Interviewer: The target is a putative quinol monooxygenase from Gammaproteobacteria: MITLLAVLKAKPGQTDALRKVLQGLLLPTRQEPGNLDYALFQLRDAPDTFYMRESWRDQQALDEHIDQPYFQAFIGEMDSLLSLIHISEPTRLTDI

The starting nanobody, numbered sequentially, is: QVQLVESGGGLVQPGGSLRLSCVDSRSFFITIRMNWYRQAPGKERELVAALKNSRKTNYADSVKGRFTISRDNAKNTVYLQMRDLKPEDTAVYYCNLELLSRGEDDPWGQGTQVTVSS

Co-folded model of the target and the binder:
Amino acid sequence: MITLLAVLKAKPGQTDALRKVLQGLLLPTRQEPGNLDYALFQLRDAPDTFYMRESWRDQQALDEHIDQPYFQAFIGEMDSLLSLIHISEPTRLTDI
Amino acid sequence: QVQLVESGGGLVQPGGSLRLSCVDSRSFFITIRMNWYRQAPGKERELVAALKNSRKTNYADSVKGRFTISRDNAKNTVYLQMRDLKPEDTAVYYCNLELLSRGEDDPWGQGTQVTVSS
């Protein structure tokens, strides 16, 4: 099982466009057999900043997700919408 | 810090074969595309082979049909199988990963020398 946290920051003026694009990823992603969790968050105090919390069965499931036509379309839009994407494995609490 | 380590280069006669390996000793990354580049003395670095999401490949015309890029997901290793090597293939070969992340530099290896001489 692979657990991810993606932090995404919209370019100035692109918050609403980014939100719509990220919201459009939710249903198709959750329907992938290898997806175990896929949840979008927008920060109240920094509304240009979003988090995507994800869990995938394995690396193959994640690779198949990246290959999806709808995700490839998102990749093609990223540079116009985003100033930052940072992806990490969320904490094992014992590592902090 | 991510570090890519290339290996498998060396000296080979024309018509010979080599398999290059690129091992990723990563912390965590999501890869969009895996690339092999080469740079011959006095020339610009050129893309040789690309593998998108372990499925789609793209090759420079000069190597098409002779080189094969592949990935072993279990070992986090990218390969470049080179066959029917020619003197013009002599170069330093570099591995590069294009990541999903933005605001960070994509990682590069330090290169492995391939020399094809008669």
């Amino acid at each position: 099982m692979i657990t991810l946290l993606a932090v995404l920051k919209a370019k100035p003026g692109q918050t609403d466009a980014l939100r719509k694009v990220l919201q459009g990823l939710l249903l198709p992603t959750r329907q992938e057999p290898g997806n175990l969790d896929y949840a979008l968050f927008q920060l109240r105090d920094a509304p240009d900043t979003f988090y995507m919390r994800e869990s995938w069965r394995d690396q193959q499931a994640l690779d198949e997700h990246i290959d999806q036509p709808y995700f490839q379309a998102f990749i093609g839009e990223m540079d116009s919408l985003l100033s930052l994407i940072h992806i990490s494995e969320p904490t094992r609490l014992t590592d902090i | 810090q991510v570090q890519l380590v290339e290996s498998g280069g060396g000296l080979v006669q024309p018509g010979g074969s080599l398999r290059l390996s690129c091992v990723d000793s990563r912390s965590f990354f999501i890869t969009i595309r895996m690339n092999w580049y080469r740079q011959a003395p006095g020339k610009e670095r050129e893309l040789v082979a690309a593998l998108k999401n372990s499925r789609k490949t793209n090759y420079a015309d000069s190597v098409k049909g002779r080189f094969t890029i592949s990935r072993d997901n279990a070992k986090n290793t990218v390969y470049l199988q080179m066959r029917d090597l020619k003197p013009e293939d002599t170069a330093v070969y570099y591995c590069n990963l294009e990541l999903l992340s933005r605001g960070e530099d994509d990682p590069w290896g330090q290169g492995t020398q391939v020399t094809v001489s008669s």

Designer: Every structure and binding outcome here comes from prediction, not measurement.

Interviewer: The first candidate is F28G, in the binder's CDR1. What does the phenylalanine touch?

Designer: It packs against target I2, L4, S88 and E89. Predicted binding is reduced, and no reliable pose emerges. Glycine gives up that packing and may loosen the loop.

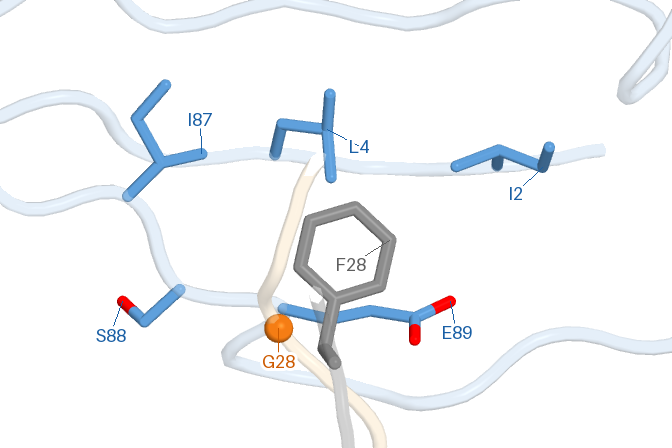
F28G near target I2, L4, S88 and E89, with the old side chain gray, the new orange and the target blue. In every panel, a dashed line is a polar contact in that particular model; the text follows the consensus of the predictions, so the two can differ.

Interviewer: What about S54L, in CDR2?

Designer: The serine only grazes target D63. Predicted affinity is lower, with no dependable pose. A greasy leucine probably suits this acidic patch poorly.

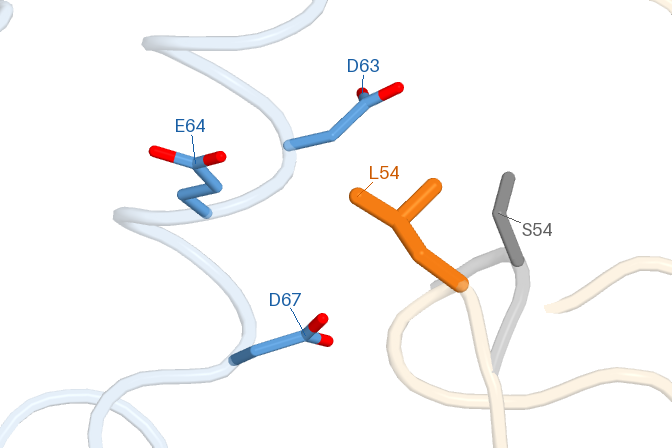
S54L overlaid on the earlier pose, near target D63, E64 and D67.

Interviewer: And N53D with L100G and S101Q?

Designer: N53 hydrogen-bonds to target D67. In CDR3, L100 packs against target F71, M78 and I87, while S101 brushes I85. Predicted binding is greatly reduced and the pose is uncertain. Charge repulsion from D67 and lost leucine packing could both contribute.

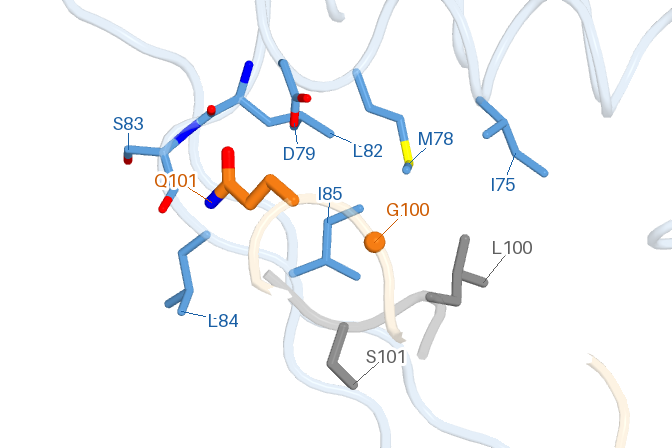
L100G and S101Q overlaid on the earlier pose, near target I75, M78 and I85.

Interviewer: How about F28N, K52S and N53A?

Designer: F28 and N53 have the contacts just described, and K52 skims target D67 and Q72. Predicted binding is improved, so this becomes the working design. S52, S54 and the backbone of A53 now hydrogen-bond to target D67, and A53 packs against D63 and I66. N28 merely grazes the target, and binder E104 loses its hydrogen bond to H86. Smaller side chains may let CDR2 settle around D67, though no change is isolated.

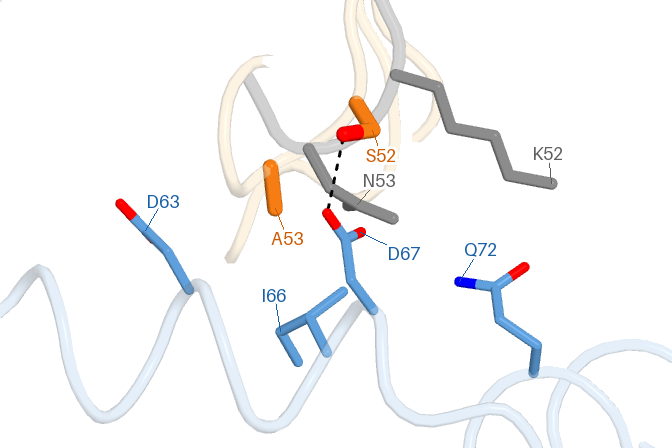
N53A and K52S near target D63, I66, D67 and Q72.

Interviewer: From there, what do A53H, S54Y and S101I do?

Designer: A53 and S54 hold target D67, and S101 brushes I85. The combination is predicted to weaken binding sharply, leaving no credible pose. Two rings may crowd CDR2 away from the helix carrying D67.

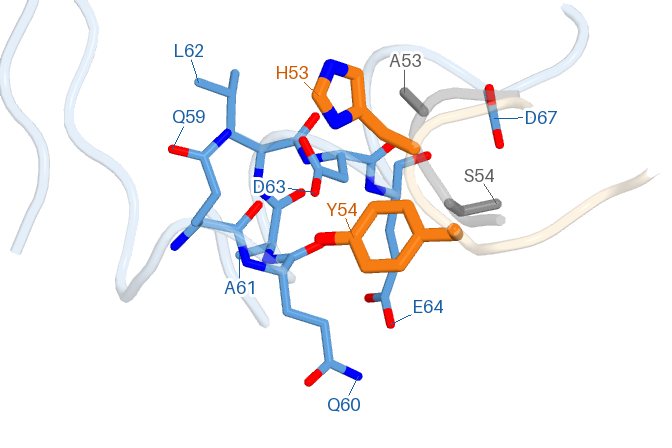
S54Y and A53H overlaid on the earlier pose, near target D63, E64 and D67.

Interviewer: And R33T, L99R and R102V?

Designer: R33 and L99 make no lasting target contact. R102 packs against target M78, L84 and I85, pairs backbones with I85 and forms a salt bridge with D79. Predicted affinity is much lower, and the placement is unreliable. The bridge cannot survive, but the other two changes might also disturb the binder's loops.

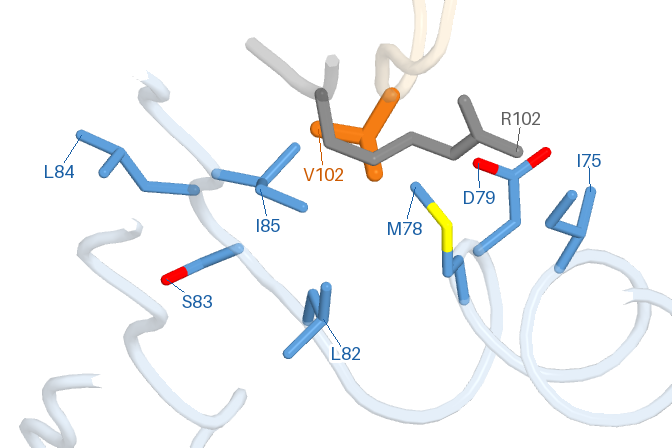
R102V near target M78, D79, L84 and I85.

Interviewer: What happens with N28F, I30R and S101L?

Designer: N28 grazes target H86 and I87, S101 brushes I85, and I30 packs against L62, I66 and I87. Predicted binding is greatly reduced, without a trustworthy pose. Burying arginine's charge among those hydrophobic residues is a likely cost.

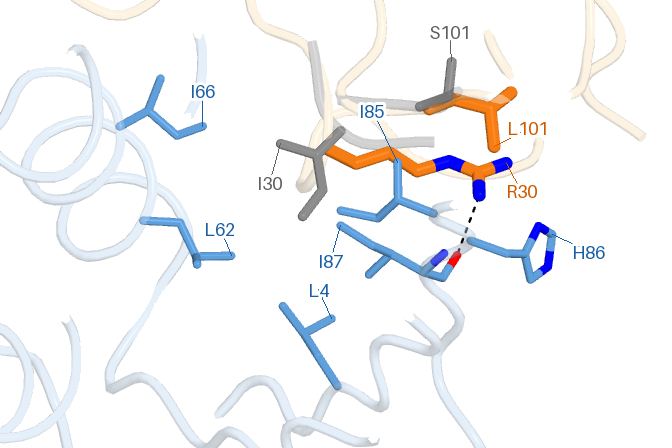
I30R and S101L near target L62, I66, I85 and I87.

Interviewer: And I30L, S101K and E104T?

Designer: I30 and S101 sit as before, and E104 has no stable contact. These are predicted to weaken binding. L30 keeps isoleucine's partners, K101 skims target M78 and I85, and T104 stays clear. Binder R102, however, loses its D79 bridge and its packing on M78 and L84, suggesting that CDR3 shifts.

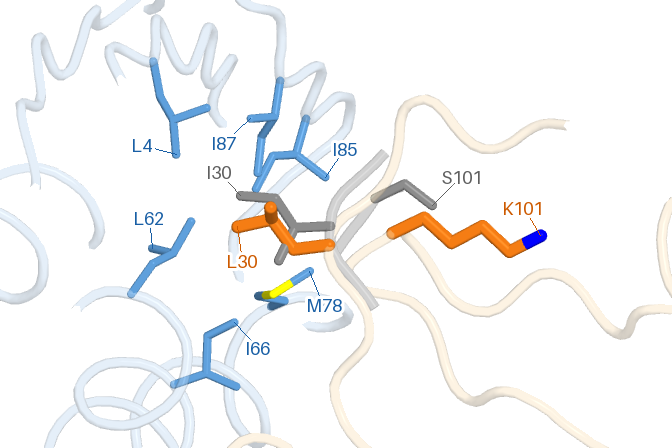
I30L and S101K near target L62, I66, M78 and I85.

Interviewer: What of I32A, S52D and S54K?

Designer: I32 packs against target I66 and I75, and both serines hydrogen-bond to D67. Predicted affinity is far lower, with no settled pose. Alanine would cover less hydrophobic surface, aspartate may repel D67, and lysine may be too long despite its complementary charge.

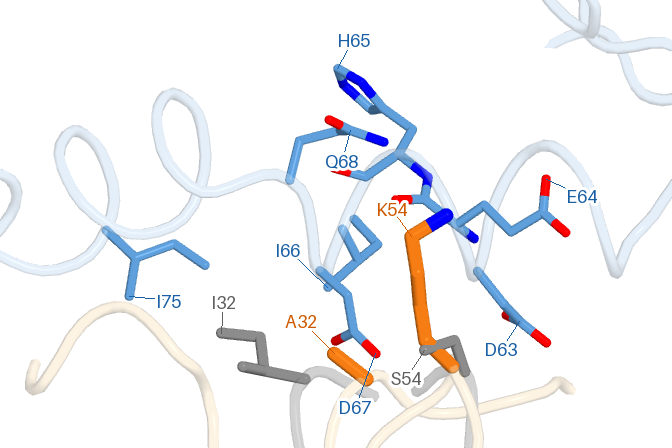
S54K and I32A overlaid on the earlier pose, near target I66, D67 and I75.

Interviewer: Next, A53N, R55Y and R102Y?

Designer: A53 nestles against target D63 and I66, R55 grazes D67, and R102 bridges to D79 while lying along L84 and I85. Predicted binding is strongly reduced, and the pose is doubtful. Added bulk at 53 or a rigid ring at 102 may fit badly.

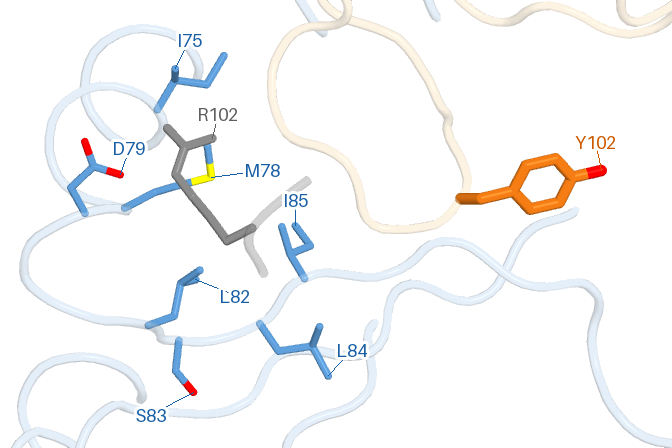
R102Y overlaid on the earlier pose, near target M78, D79, L84 and I85.

Interviewer: How do N28R, L100Y and S101R fare?

Designer: N28 and S101 make only glancing contact, while L100 packs against target F71, M78 and I85. The set is predicted to weaken binding greatly, and no convincing pose appears. Tyrosine may be too large and polar for leucine's place, though the arginines could share responsibility.

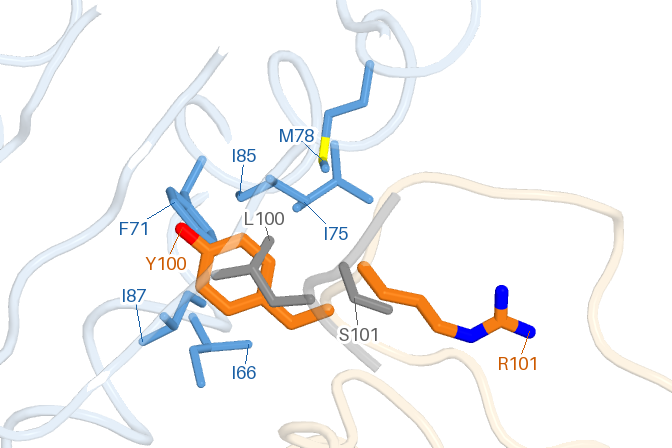
L100Y and S101R near target F71, M78 and I85.

Interviewer: And R55G, R102V and G103T?

Designer: R55 grazes target D67, G103 skims S83 and L84, and R102 retains its bridge and backbone pairing. Predicted affinity is higher, making this the working design. V102 gives up both bonds but packs against target M78 and L82 through I85. G55 and T103 touch only lightly. Binder L100 gains target I75, and framework R71 forms a salt bridge with D63. Compact hydrophobic packing seems to suit this patch, so the earlier loss with R102V probably depends on its companion changes.

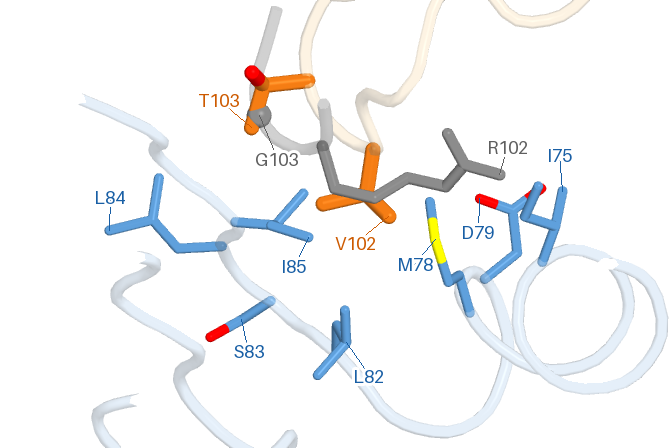
R102V and G103T near target M78, L82, S83, L84 and I85.

Interviewer: What about I30W, T31D and S54A?

Designer: I30 packs against target I66 and I87, T31 brushes I66, and S54 rests against E64 and bonds to D67. Predicted binding is heavily reduced, with no reliable pose. Tryptophan may overfill the space, aspartate adds charge near an acidic helix, and alanine lacks serine's hydroxyl.

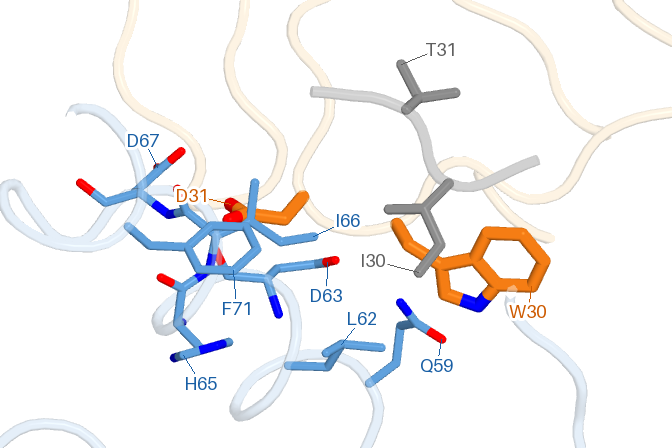
I30W and T31D overlaid on the earlier pose, near target L62, D63, I66 and D67.

Interviewer: And I30S, S54G and V102L?

Designer: I30 and S54 have those same partners, and V102 covers target M78 and L82 through I85. Predicted affinity is much lower and the pose is unresolved. Losing hydrophobic packing at 30 and the hydroxyl at 54 could explain it, so leucine's effect is unclear.

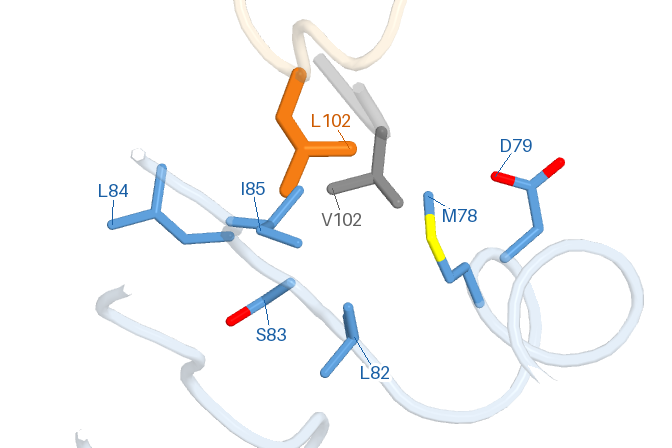
V102L overlaid on the earlier pose, near target M78, L82, L84 and I85.

Interviewer: What does M34R do, in CDR1?

Designer: The methionine has no sustained target contact. The change is predicted to strengthen binding and joins the working design. Arginine makes no steady contact either, so the contacts don't explain the gain.

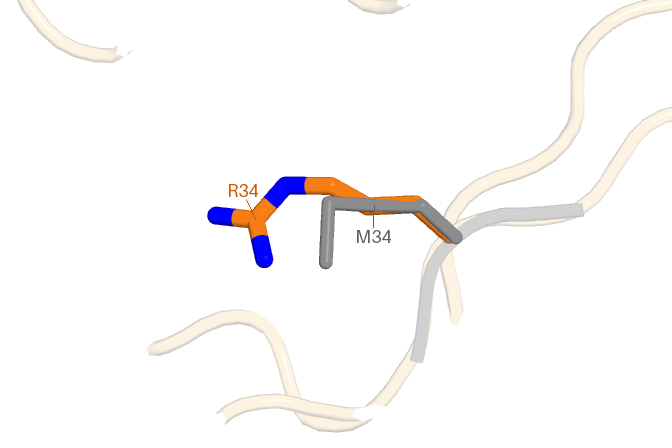
M34R, with no target residue close enough to draw.

Interviewer: And S101G?

Designer: The serine lightly touches target M78 and I85. Predicted binding is greatly reduced. G101 gains a backbone hydrogen bond with target I87, and binder I32 picks up I66, but L100 loses I75 and I85, and V102 loses M78. Serine may help keep CDR3 in the shape that seats its hydrophobic neighbours.

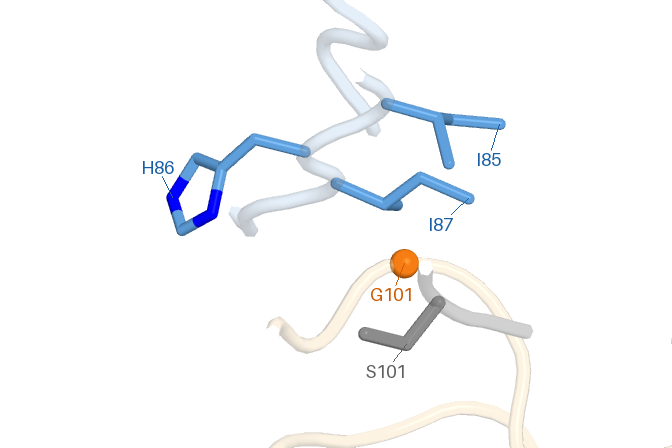
S101G near target I85, H86 and I87, with the old binder overlaid on the new pose.

Interviewer: How about R34M, S52R and A53R?

Designer: R34 is off the interface, S52 and A53 hydrogen-bond to target D67, and A53 packs against D63 and I66. Predicted affinity is far lower. R52 and R53 form salt bridges with D67 and D63 respectively, and M34 stays clear, but binder S54 loses its packing on D63. The bridges may not repay the loss of a snug fit, and undoing M34R probably costs something too.

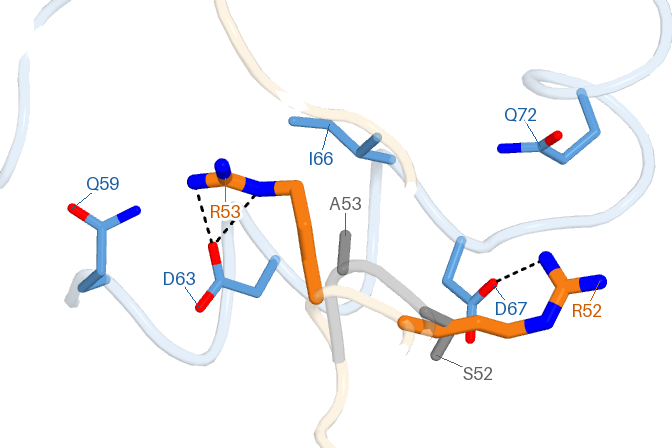
A53R and S52R near target D63, I66 and D67.

Interviewer: Which design comes out best overall?

Designer: The one carrying F28N, M34R, K52S, N53A, R55G, R102V and G103T. Its modelled interface is confident, and its predicted affinity is far higher than at the start.

Its sequence is: QVQLVESGGGLVQPGGSLRLSCVDSRSNFITIRRNWYRQAPGKERELVAALSASGKTNYADSVKGRFTISRDNAKNTVYLQMRDLKPEDTAVYYCNLELLSVTEDDPWGQGTQVTVSS

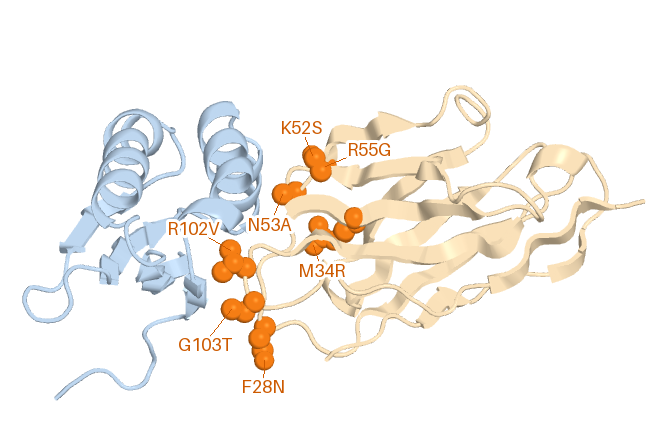
The final complex, target pale blue and binder pale orange, with side chains that differ from the start as orange spheres.

Interviewer: What does this target want from a binder?

Designer: The predictions favor small residues against its acidic helix: binder S52, A53 and S54 hydrogen-bonding to target D67, with binder R71 pairing with D63. They also favor medium-sized aliphatic side chains on its hydrophobic surface: binder I30 against target I66 and I87, I32 against I75, L100 against F71, I75, M78, I85 and I87, and V102 against M78 and L82 through I85. Serine at binder 101 and arginine at 34 are favored despite little or no contact.

They disfavor bulky or charged residues at binder 52 to 54, glycine at 101, and big shifts in size or polarity at 30 and 100, though much of that evidence comes from combined changes. Close fit appears to matter more here than extra salt bridges.